# Substitutions in a minibinder against ribonuclease VapC

The target is the bacterial ribonuclease VapC.

Target sequence: MGALILPRSGPVYADASVFIYSVEKHLQFGPVLRPLWQAAAVGNITVVTSELTVLETLVGPIRANNRDLVEDYERLFHLPSIETVPISLTELREAARLRAMIPTLRTPDAIHAATAQVLGCRMFLTNDAGFRRVASLPVTVLKDL

Starting binder sequence: QKKKKKKKKKRRKKIRKLMDKLKELLRKEAEEEDDDDDDDEELDEEIEELLKQLIKLVIGDPDDIVSWQEVMIYYYNNIKKKKKKKQ

A model of the two together, with the target as the first chain:
Amino acid sequence: MGALILPRSGPVYADASVFIYSVEKHLQFGPVLRPLWQAAAVGNITVVTSELTVLETLVGPIRANNRDLVEDYERLFHLPSIETVPISLTELREAARLRAMIPTLRTPDAIHAATAQVLGCRMFLTNDAGFRRVASLPVTVLKDL
Amino acid sequence: QKKKKKKKKKRRKKIRKLMDKLKELLRKEAEEEDDDDDDDEELDEEIEELLKQLIKLVIGDPDDIVSWQEVMIYYYNNIKKKKKKKQ
């Protein structure tokens, strides 16, 4: 598995899989993502995601009644190096446009893509190769490294 | 394995407790900056000592990215704040 190459600066969009692999210590992808968090802590990049990611990350821990894990996600999302973008009408309108142009793109993915586009993110980090269908999105797929 | 997991859990609880204390001290510092500067150095030293303790703890478990990220961000923010005060 190759190394994750980050932009020198600017926002890096991360979907829910990135947070889950990092917080829940995925054996393969957790270590690959360590440079992302090191760069964010130093202030070289900002990790950006949608408020939708909060929902997506918390469902499992809540279902499992894992209060420690819920607290881990909550602490991470409140850090200044991590920007959790509200799902505003701006994001929703762009998500609608993306779905109109790409019929197989489902609403959760459209919101992630739209949020990254609206913010002008330099990188879109995910493990879902399906995001490559959004031609203007600078997608890096973890499993293809 | 079981002994390692219990030791890691104890470390995480200590980190969380110390982080909560740090956040309280930082809140107190922000509230008192306009009133009286006499106690700023004592509060700054207490914050600095707490950050040193936290760094020692997170270095011991680099896989705990949540704790590591939280401690390092507050550490770097404290460095930036001290630079501004010196100017």
């Amino acid at each position: 598995m190759g190394a994750l190459i980050l932009p020198r600066s600017g926002p890096v969009y991360a979907d829910a899989s990135v947070f889950i692999y990092s917080v829940e210590k995925h054996l393969q992808f957790g270590p690959v993502l360590r440079p992302l968090w090191q760069a964010a802590a130093v202030g070289n990049i900002t990790v950006v995601t949608s408020e939708l990611t909060v929902l997506e990350t918390l469902v499992g821990p809540i279902r499992a009644n894992n209060r420690d894990l819920v607290e881990d996600y909550e602490r991470l999302f409140h850090l200044p190096s991590i920007e959790t973008v509200p799902i505003s009408l701006t994001e929703l309108r762009e998500a609608a446009r993306l779905r109109a142009m790409i019929p197989t793109l489902r609403t959760p993915d459209a919101i992630h893509a739209a949020t990254a586009q609206v913010l002008g993110c330099r990188m879109f980090l995910t493990n879902d190769a399906g995001f490559r269908r959004v031609a203007s999105l600078p997608v890096t797929v973890l499993k293809d490294l | 394995q079981k002994k390692k997991k219990k030791k890691k859990k104890k470390r995480r609880k200590k980190i969380r407790k110390l982080m909560d204390k740090l956040k309280e001290l930082l809140r107190k510092e922000a509230e008192e900056e306009d009133d009286d500067d006499d106690d700023d150095e004592e509060l700054d030293e207490e914050i600095e000592e707490l950050l040193k303790q936290l760094i020692k703890l997170v270095i011991g478990d680099p896989d705990d990215i949540v704790s590591w990220q939280e401690v390092m961000i507050y550490y770097y923010n404290n460095i930036k704040k001290k630079k501004k005060k010196k100017q």

Nothing here has been measured at the bench: every structure and every effect on binding is a computed prediction.

## 1. Binder position 70

Should we worry that p.Glu70Gly might harm binding? Yes, binding is predicted to be worse than for the template, the best design so far, which for now is the starting binder.

Glu70, in the binder's third helix, forms a salt bridge with target Arg75 and rests against target Leu79. With glycine, the complex cannot be modelled reliably. Glycine offers no side chain for packing and tends to loosen helices, and either could explain the loss. The template stays.

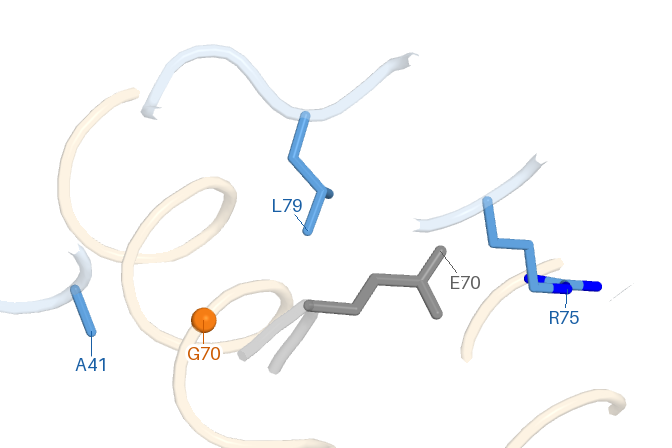
Here p.Glu70Gly is laid onto the template's pose near target Ala41, Arg75 and Leu79, with the old side chain gray, the new residue orange and the target's residues blue. The close-ups each come from a single predicted structure, whose polar contacts are dashed; only those that persist from model to model count as bonds in the text.

## 2. Binder positions 64, 66 and 74

Is a design combining p.Asp64Ile, p.Val66Met and p.Tyr74Gln a downgrade from the template? Yes, its predicted binding is weaker.

In the template, the binder's loop residue Asp64 grazes target Lys25. In the third helix, Val66 sits against target Val23 and Asp72, while Tyr74 just reaches target Leu79. The variant has no dependable pose, and we cannot assign blame among simultaneous substitutions. None is kept.

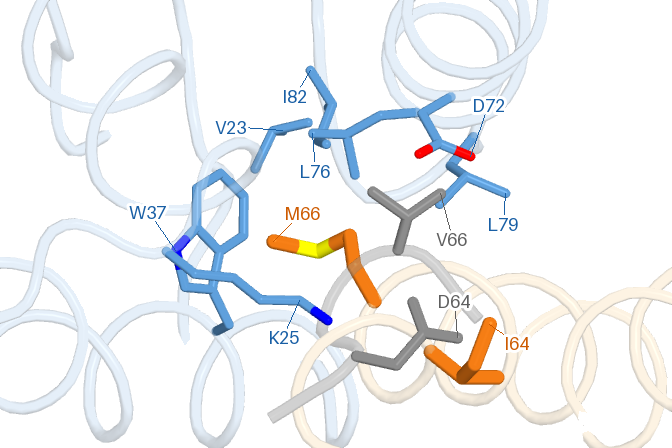
The substitutions p.Val66Met and p.Asp64Ile are overlaid on the template's pose near target Val23, Lys25, Trp37 and Asp72.

## 3. Binder position 76

Is binding gained or reduced with p.Tyr76Trp? Neither; it is predicted to be about the same.

Tyr76, in the binder's third helix, covers target Ala41 and Val42. Tryptophan keeps the Val42 contact and adds a hydrogen bond to that residue's backbone, but gives up Ala41. Binder Arg16 also stops packing against target Glu71. The gains and losses seem to cancel, and tyrosine stays.

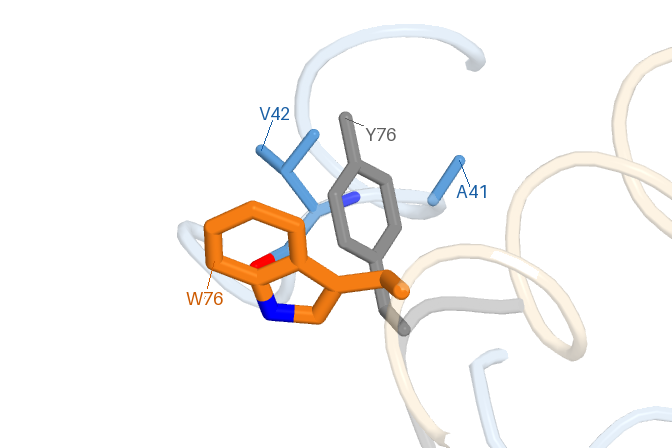
The substitution p.Tyr76Trp is shown beside target Ala41 and Val42.

## 4. Binder position 73

Is binding worse or better with p.Ile73Val? Better, according to the prediction.

Ile73, in the binder's third helix, lies against target Leu79, Pro80 and Ser81. Valine, one carbon smaller, keeps Pro80 and Ser81 and exchanges Leu79 for Ala41. Binder Arg16 loses its packing against target Glu71 here too. A smaller hydrophobic side chain may let the helix settle more comfortably between the target's helix and loop. This design becomes the template.

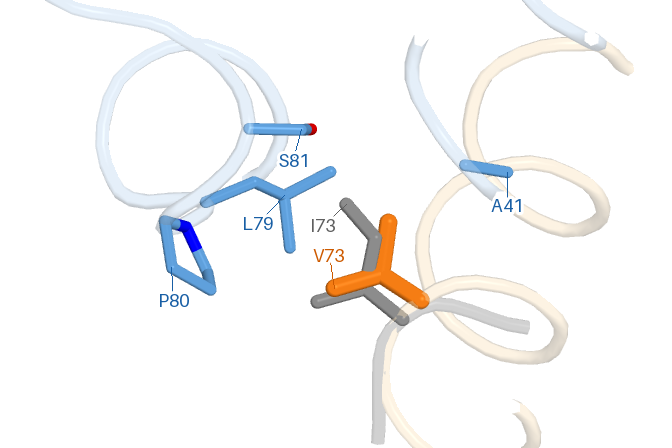
The substitution p.Ile73Val is shown among target Ala41, Leu79, Pro80 and Ser81.

## 5. Binder position 66

Would p.Val66Arg make the binder hold the target any differently? Yes, it is expected to bind far more weakly.

Binder Val66 nestles against target Val23 and Asp72. A nearby aspartate might seem to invite arginine, yet no credible pose emerges. The site probably needs a compact hydrophobic group and cannot house a long, charged one. Valine stays.

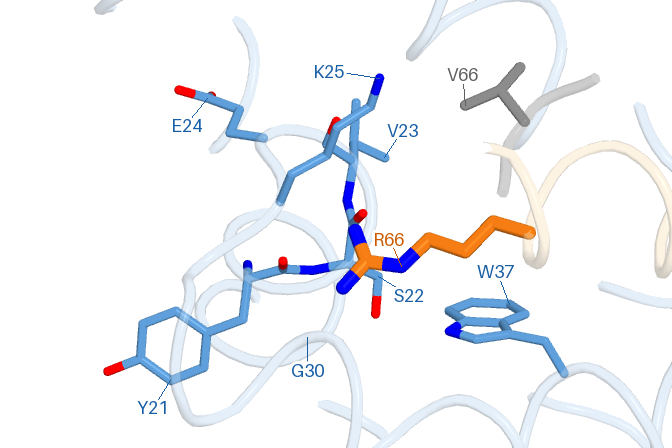
The substitution p.Val66Arg is superimposed on the template's pose near target Ser22, Val23, Lys25 and Trp37.

## 6. Binder position 20

Is there reason to fear that p.Asp20Leu weakens binding? Yes, binding is predicted to worsen.

Asp20, in the binder's first helix, makes a salt bridge with target Arg75. Leucine cannot pair with that charge, and the binder's placement becomes uncertain. The negative charge is probably what matters here, and the template keeps it.

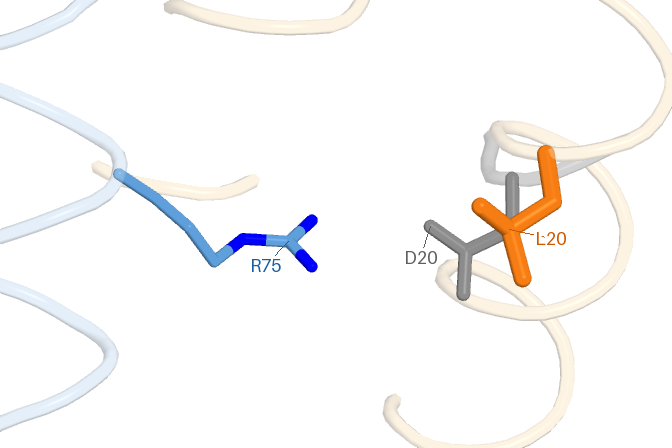
The substitution p.Asp20Leu is shown with target Arg75.

## 7. Binder positions 23, 63 and 72

Should we count p.Lys23Pro, p.Asp63Glu and p.Met72Phe together as a downgrade? Yes, a large one in predicted binding.

Lys23, in the binder's first helix, lies near the like charge of target Arg75. Asp63, in the loop, forms a salt bridge with target Arg34, and Met72, in the third helix, brushes target Ala41. The variant's pose is unreliable. Proline is a natural suspect because it disrupts helices, but this design does not isolate it. The template is unchanged.

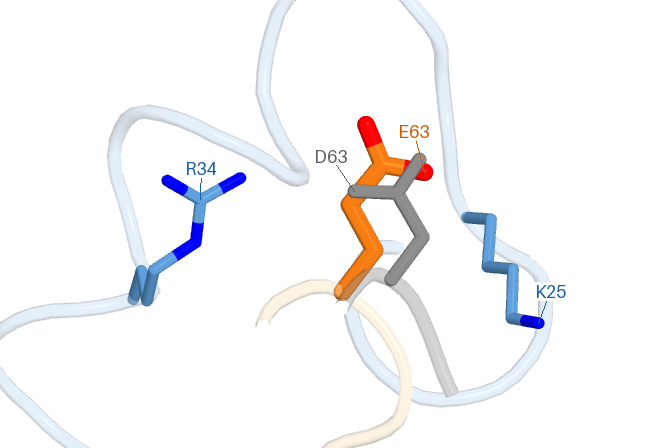
The substitution p.Asp63Glu is shown with target Lys25 and Arg34.

## 8. Binder position 64

Does p.Asp64Ala gain binding or reduce it? It sharply reduces predicted binding.

Binder Asp64 makes only glancing contact with target Lys25, yet with alanine no trustworthy pose is found. So light a contact does not explain the result. Aspartate just ahead of a helix often caps it, so Asp64 may steady the start of the third helix. That would also fit design 2, where it was replaced alongside other residues. Aspartate stays.

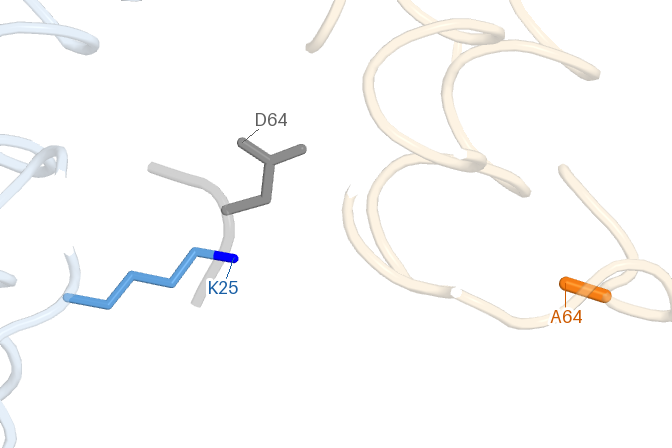
The substitution p.Asp64Ala is placed on the template's pose beside target Lys25.

## 9. Binder position 69

With p.Gln69Thr, is binding worse or better? It is computed to be better.

Gln69, in the binder's third helix, lies against target Trp37, Leu76 and Leu79 and hydrogen-bonds to target Ser81. Threonine keeps the packing and drops the hydrogen bond. Meanwhile, binder Arg16 gains a salt bridge to target Asp68 and a hydrogen bond to its backbone, and packs against target Glu71 again.

The shorter side chain may suit this hydrophobic patch and let the first helix sit more favorably. This design is the new template.

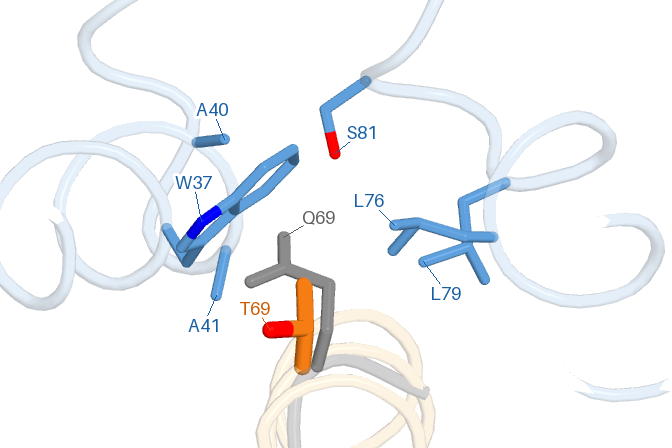
The substitution p.Gln69Thr is shown among target Trp37, Leu76, Leu79 and Ser81.

## 10. Binder position 72

Does p.Met72Tyr change how well the binder holds the target? No, the prediction is essentially the same.

Methionine and tyrosine alike only skim target Ala41, which suggests that this binder position lies at the edge of the interface. Binder Thr69 loses its contacts with target Trp37 and Leu76, at no evident cost. The template stays.

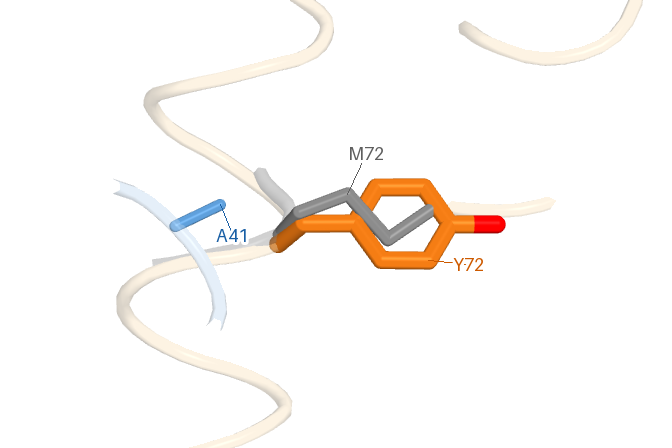
The substitution p.Met72Tyr is shown beside target Ala41.

## 11. Binder positions 12, 70 and 72

Should we worry about making p.Arg12Lys, p.Glu70Ala and p.Met72Tyr together? No, they are predicted to enhance binding.

In the binder's first helix, Lys12 keeps the salt bridge that arginine made with target Asp72, without arginine's closeness to the positive target Lys25. Ala70 gives up the salt bridge and packing with target Arg75 but still touches target Leu79. Tyr72 again skims target Ala41.

Elsewhere, the backbone of binder Pro62 gains a hydrogen bond to target Arg34. Binder Asp64 comes near the like charge of target Asp72, and binder Thr69 again loses target Trp37 and Leu76.

Since p.Met72Tyr was neutral alone, the gain probably involves the other substitutions, though we cannot separate them. The salt bridge at position 70 is dispensable in this setting, so glycine's trouble in design 1 may have been flexibility or lost packing. All three substitutions enter the template.

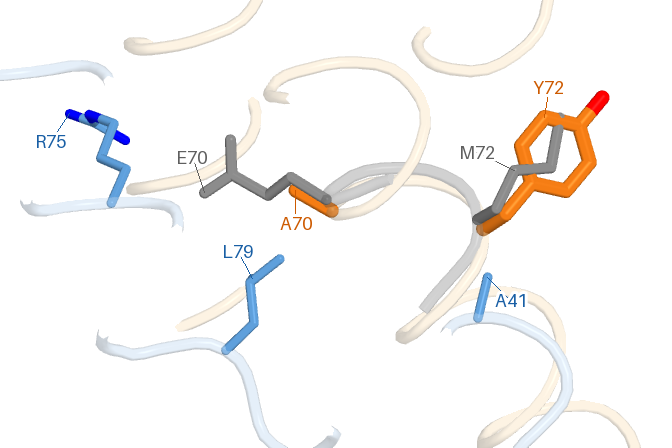
The substitutions p.Glu70Ala and p.Met72Tyr are shown with target Ala41, Arg75 and Leu79.

## 12. Binder position 80

Is p.Lys80Arg a step down from the template? No, the prediction makes it a lateral move.

Lys80, late in the binder's third helix, hydrogen-bonds to the backbone of target Val42, and arginine does the same. Either long, positive hydrogen-bond donor seems to serve. Lysine stays.

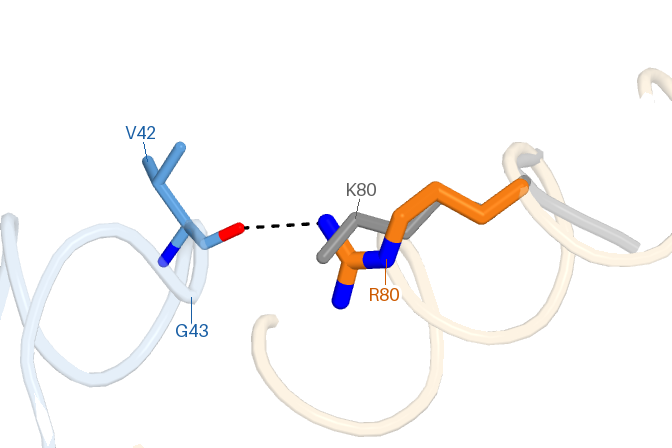
The substitution p.Lys80Arg is shown near target Val42 and Gly43.

## 13. Binder position 53

Is binding gained or reduced with p.Gln53Glu? Neither; modelled binding is about unchanged.

Position 53 is in the binder's second helix, where neither glutamine nor glutamate keeps any lasting contact with the target. That probably explains why the added charge matters so little. The template keeps glutamine.

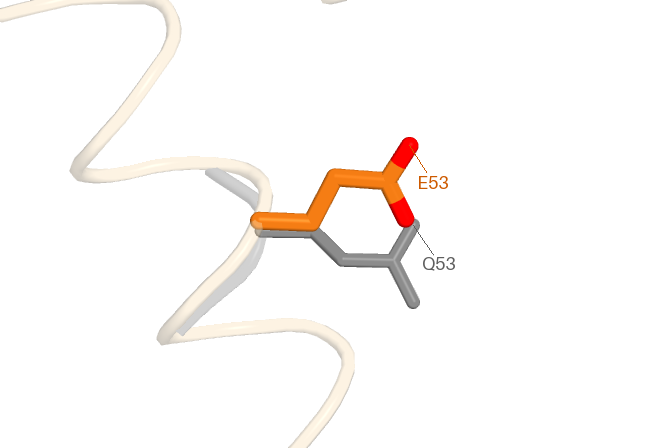
The substitution p.Gln53Glu is shown, with no target residue near enough to draw.

## 14. Binder position 77

Does p.Asn77Phe make binding worse or better? Much worse, by prediction.

Asn77, in the binder's third helix, lightly touches target Pro80, whereas phenylalanine finds no stable contact. Binder Val66 loses its packing against target Leu76, binder Tyr76 loses target Ala41, and binder Asp64 moves away from target Asp72. Changes this far apart suggest that the bulky ring shifts the whole helix. Asparagine stays.

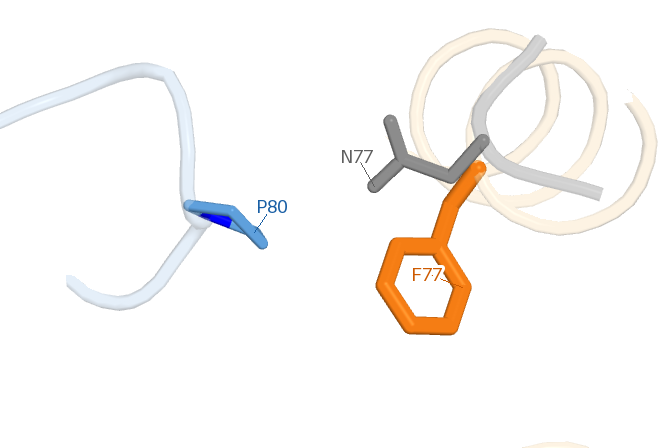
The substitution p.Asn77Phe is shown near target Pro80.

## 15. Binder position 62

Would the binder behave any differently with p.Pro62Phe? Yes, it is predicted to bind far more weakly.

Pro62, in the binder's loop, hydrogen-bonds through its backbone to target Arg34. Phenylalanine has the same backbone carbonyl, yet the complex can no longer be placed with confidence. Proline's rigidity may hold the loop in shape, or the aromatic ring may simply not fit. Proline is retained.

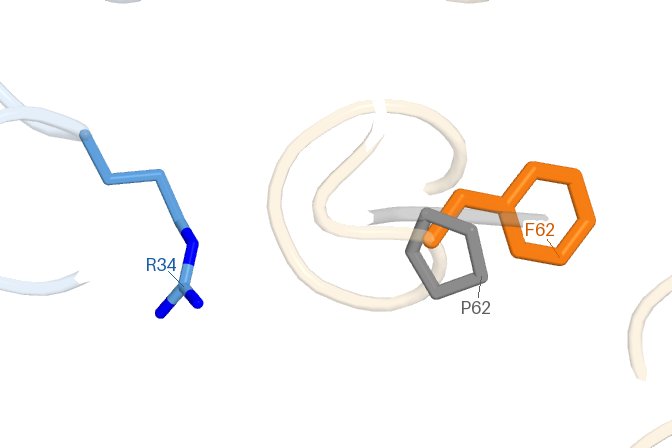
The substitution p.Pro62Phe is shown with target Arg34.

## 16. Binder positions 66, 68 and 74

Need we worry about combining p.Val66Arg, p.Trp68Glu and p.Tyr74Ile? Yes, predicted binding falls steeply.

All three lie in the binder's third helix. Val66 contacts target Val23, Asp72 and Leu76, Trp68 rests on target Gln38, and Tyr74 leans on target Pro80. The variant yields no reliable pose. Since p.Val66Arg was very damaging alone in design 5, it may suffice here, and we learn little about the other substitutions. The template stays.

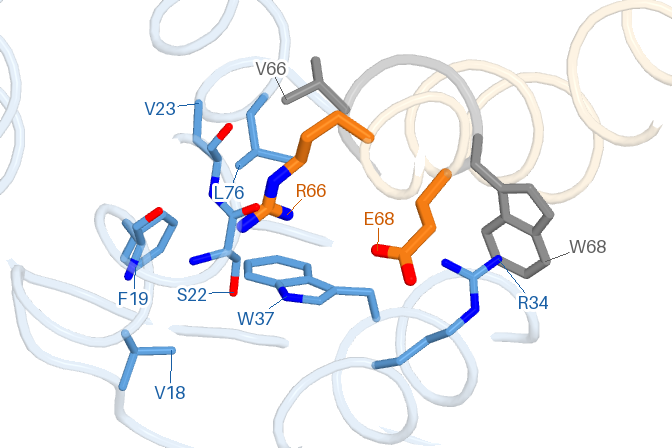
The substitutions p.Val66Arg and p.Trp68Glu are overlaid on the template's pose near target Ser22, Val23, Arg34, Trp37 and Leu76.

## 17. Binder position 16

Should p.Arg16Gln be considered a downgrade? Yes, predicted binding is weaker.

From the binder's first helix, Arg16 forms salt bridges with target Asp68, Glu71 and Asp72, hydrogen-bonds to the Asp68 backbone, and packs against target Glu71 and Arg75. Glutamine keeps only the Arg75 packing. Binder Asp20 also loses its salt bridge to that arginine, and binder Lys23 moves away from it. This acidic patch appears to need a long, positive side chain to anchor the helix, and Arg16 stays.

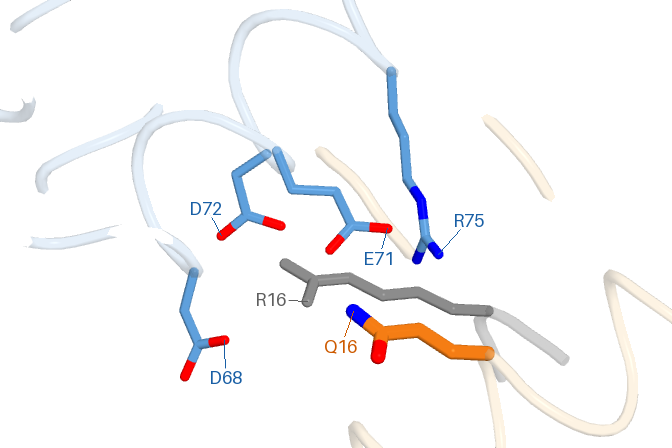
The substitution p.Arg16Gln is shown with target Asp68, Glu71, Asp72 and Arg75.

## 18. Binder positions 12, 63 and 73

Is binding gained or reduced with p.Lys12Glu, p.Asp63Glu and p.Val73Lys? It is greatly reduced in the prediction.

In the template, binder Lys12 pairs with target Asp72, binder Asp63 now only grazes target Lys25, and binder Val73 fits against target Ala41 and Pro80. No convincing pose remains for the variant. Glu12 would face a like charge, and Lys73 would bring a charge into a hydrophobic contact. Either is a plausible cause, but no substitution is isolated. None is kept.

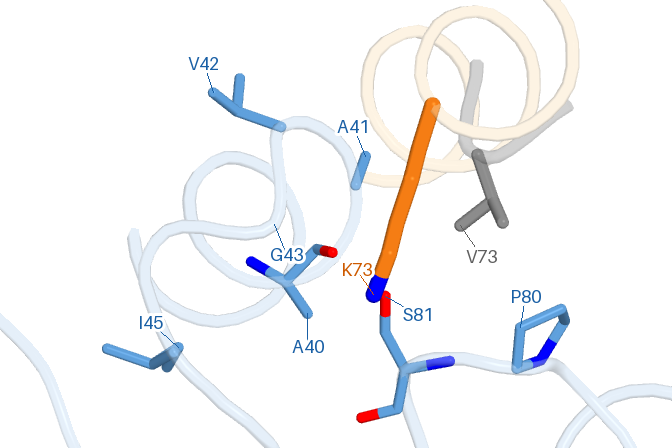
The substitution p.Val73Lys is laid onto the template's pose near target Ala41, Val42, Pro80 and Ser81.

## 19. Binder position 20

Is binding worse or better with p.Asp20Thr? It is expected to be worse.

Binder Asp20 pairs with target Arg75, while threonine makes no persistent contact. Both polar threonine and hydrophobic leucine fall short here, which supports the inference that the negative charge matters. Aspartate stays.

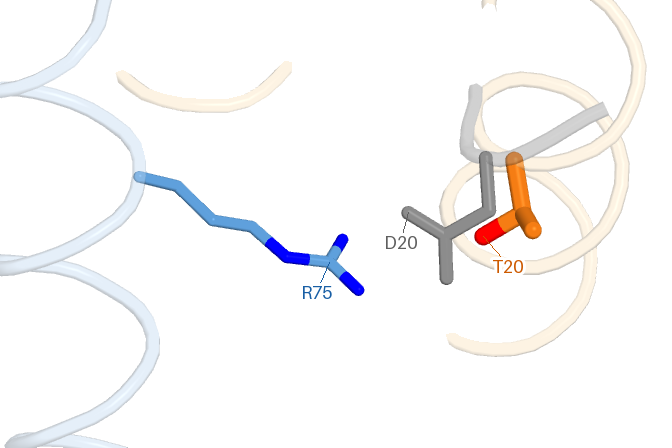
The substitution p.Asp20Thr is shown near target Arg75.

## What the target wants from a binder

The best overall is design 11, carrying p.Arg12Lys, p.Gln69Thr, p.Glu70Ala, p.Met72Tyr and p.Ile73Val. Its interface is modelled with confidence, and its predicted binding is far better than the starting binder's.

Final binder sequence: QKKKKKKKKKRKKKIRKLMDKLKELLRKEAEEEDDDDDDDEELDEEIEELLKQLIKLVIGDPDDIVSWTAVYVYYYNNIKKKKKKKQ

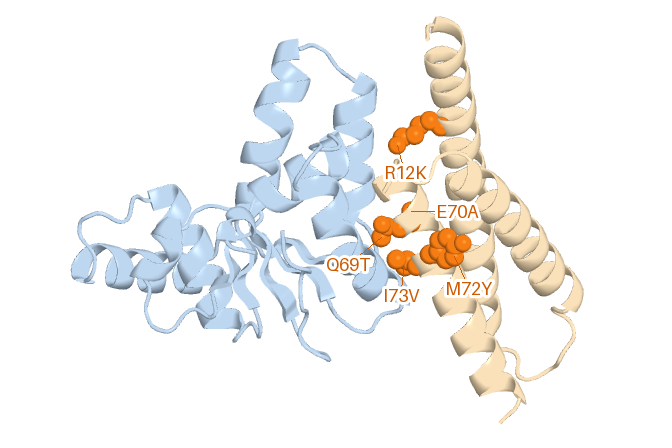
The whole final complex is shown with the target pale blue, the binder pale orange and the side chains that differ from the start as orange spheres.

On the binder's first helix, the predictions favor complementary charges: Arg16 for target Asp68, Glu71 and Asp72, Lys12 for target Asp72, and Asp20 for target Arg75.

On the third helix, they favor compact, uncharged side chains at the center of the interface. Binder Val66 meets target Val23 and Leu76, binder Thr69 and Ala70 meet target Leu79, and binder Val73 meets target Ala41 and Pro80. Binder Ile65, never varied, covers target Ser22 and Trp37, while binder Trp68 and Tyr74, never varied alone, rest on target Gln38 and Pro80. Near target Val42, binder position 76 accepts tyrosine or tryptophan, and position 80 accepts lysine or arginine.

The predictions argue against neutralizing binder position 16 or 20, and against arginine at 66, glycine at 70 or phenylalanine at 77. They also favor keeping binder Pro62 and Asp64, whose modest contacts with the target may hide a larger role in shaping the loop that leads into the third helix.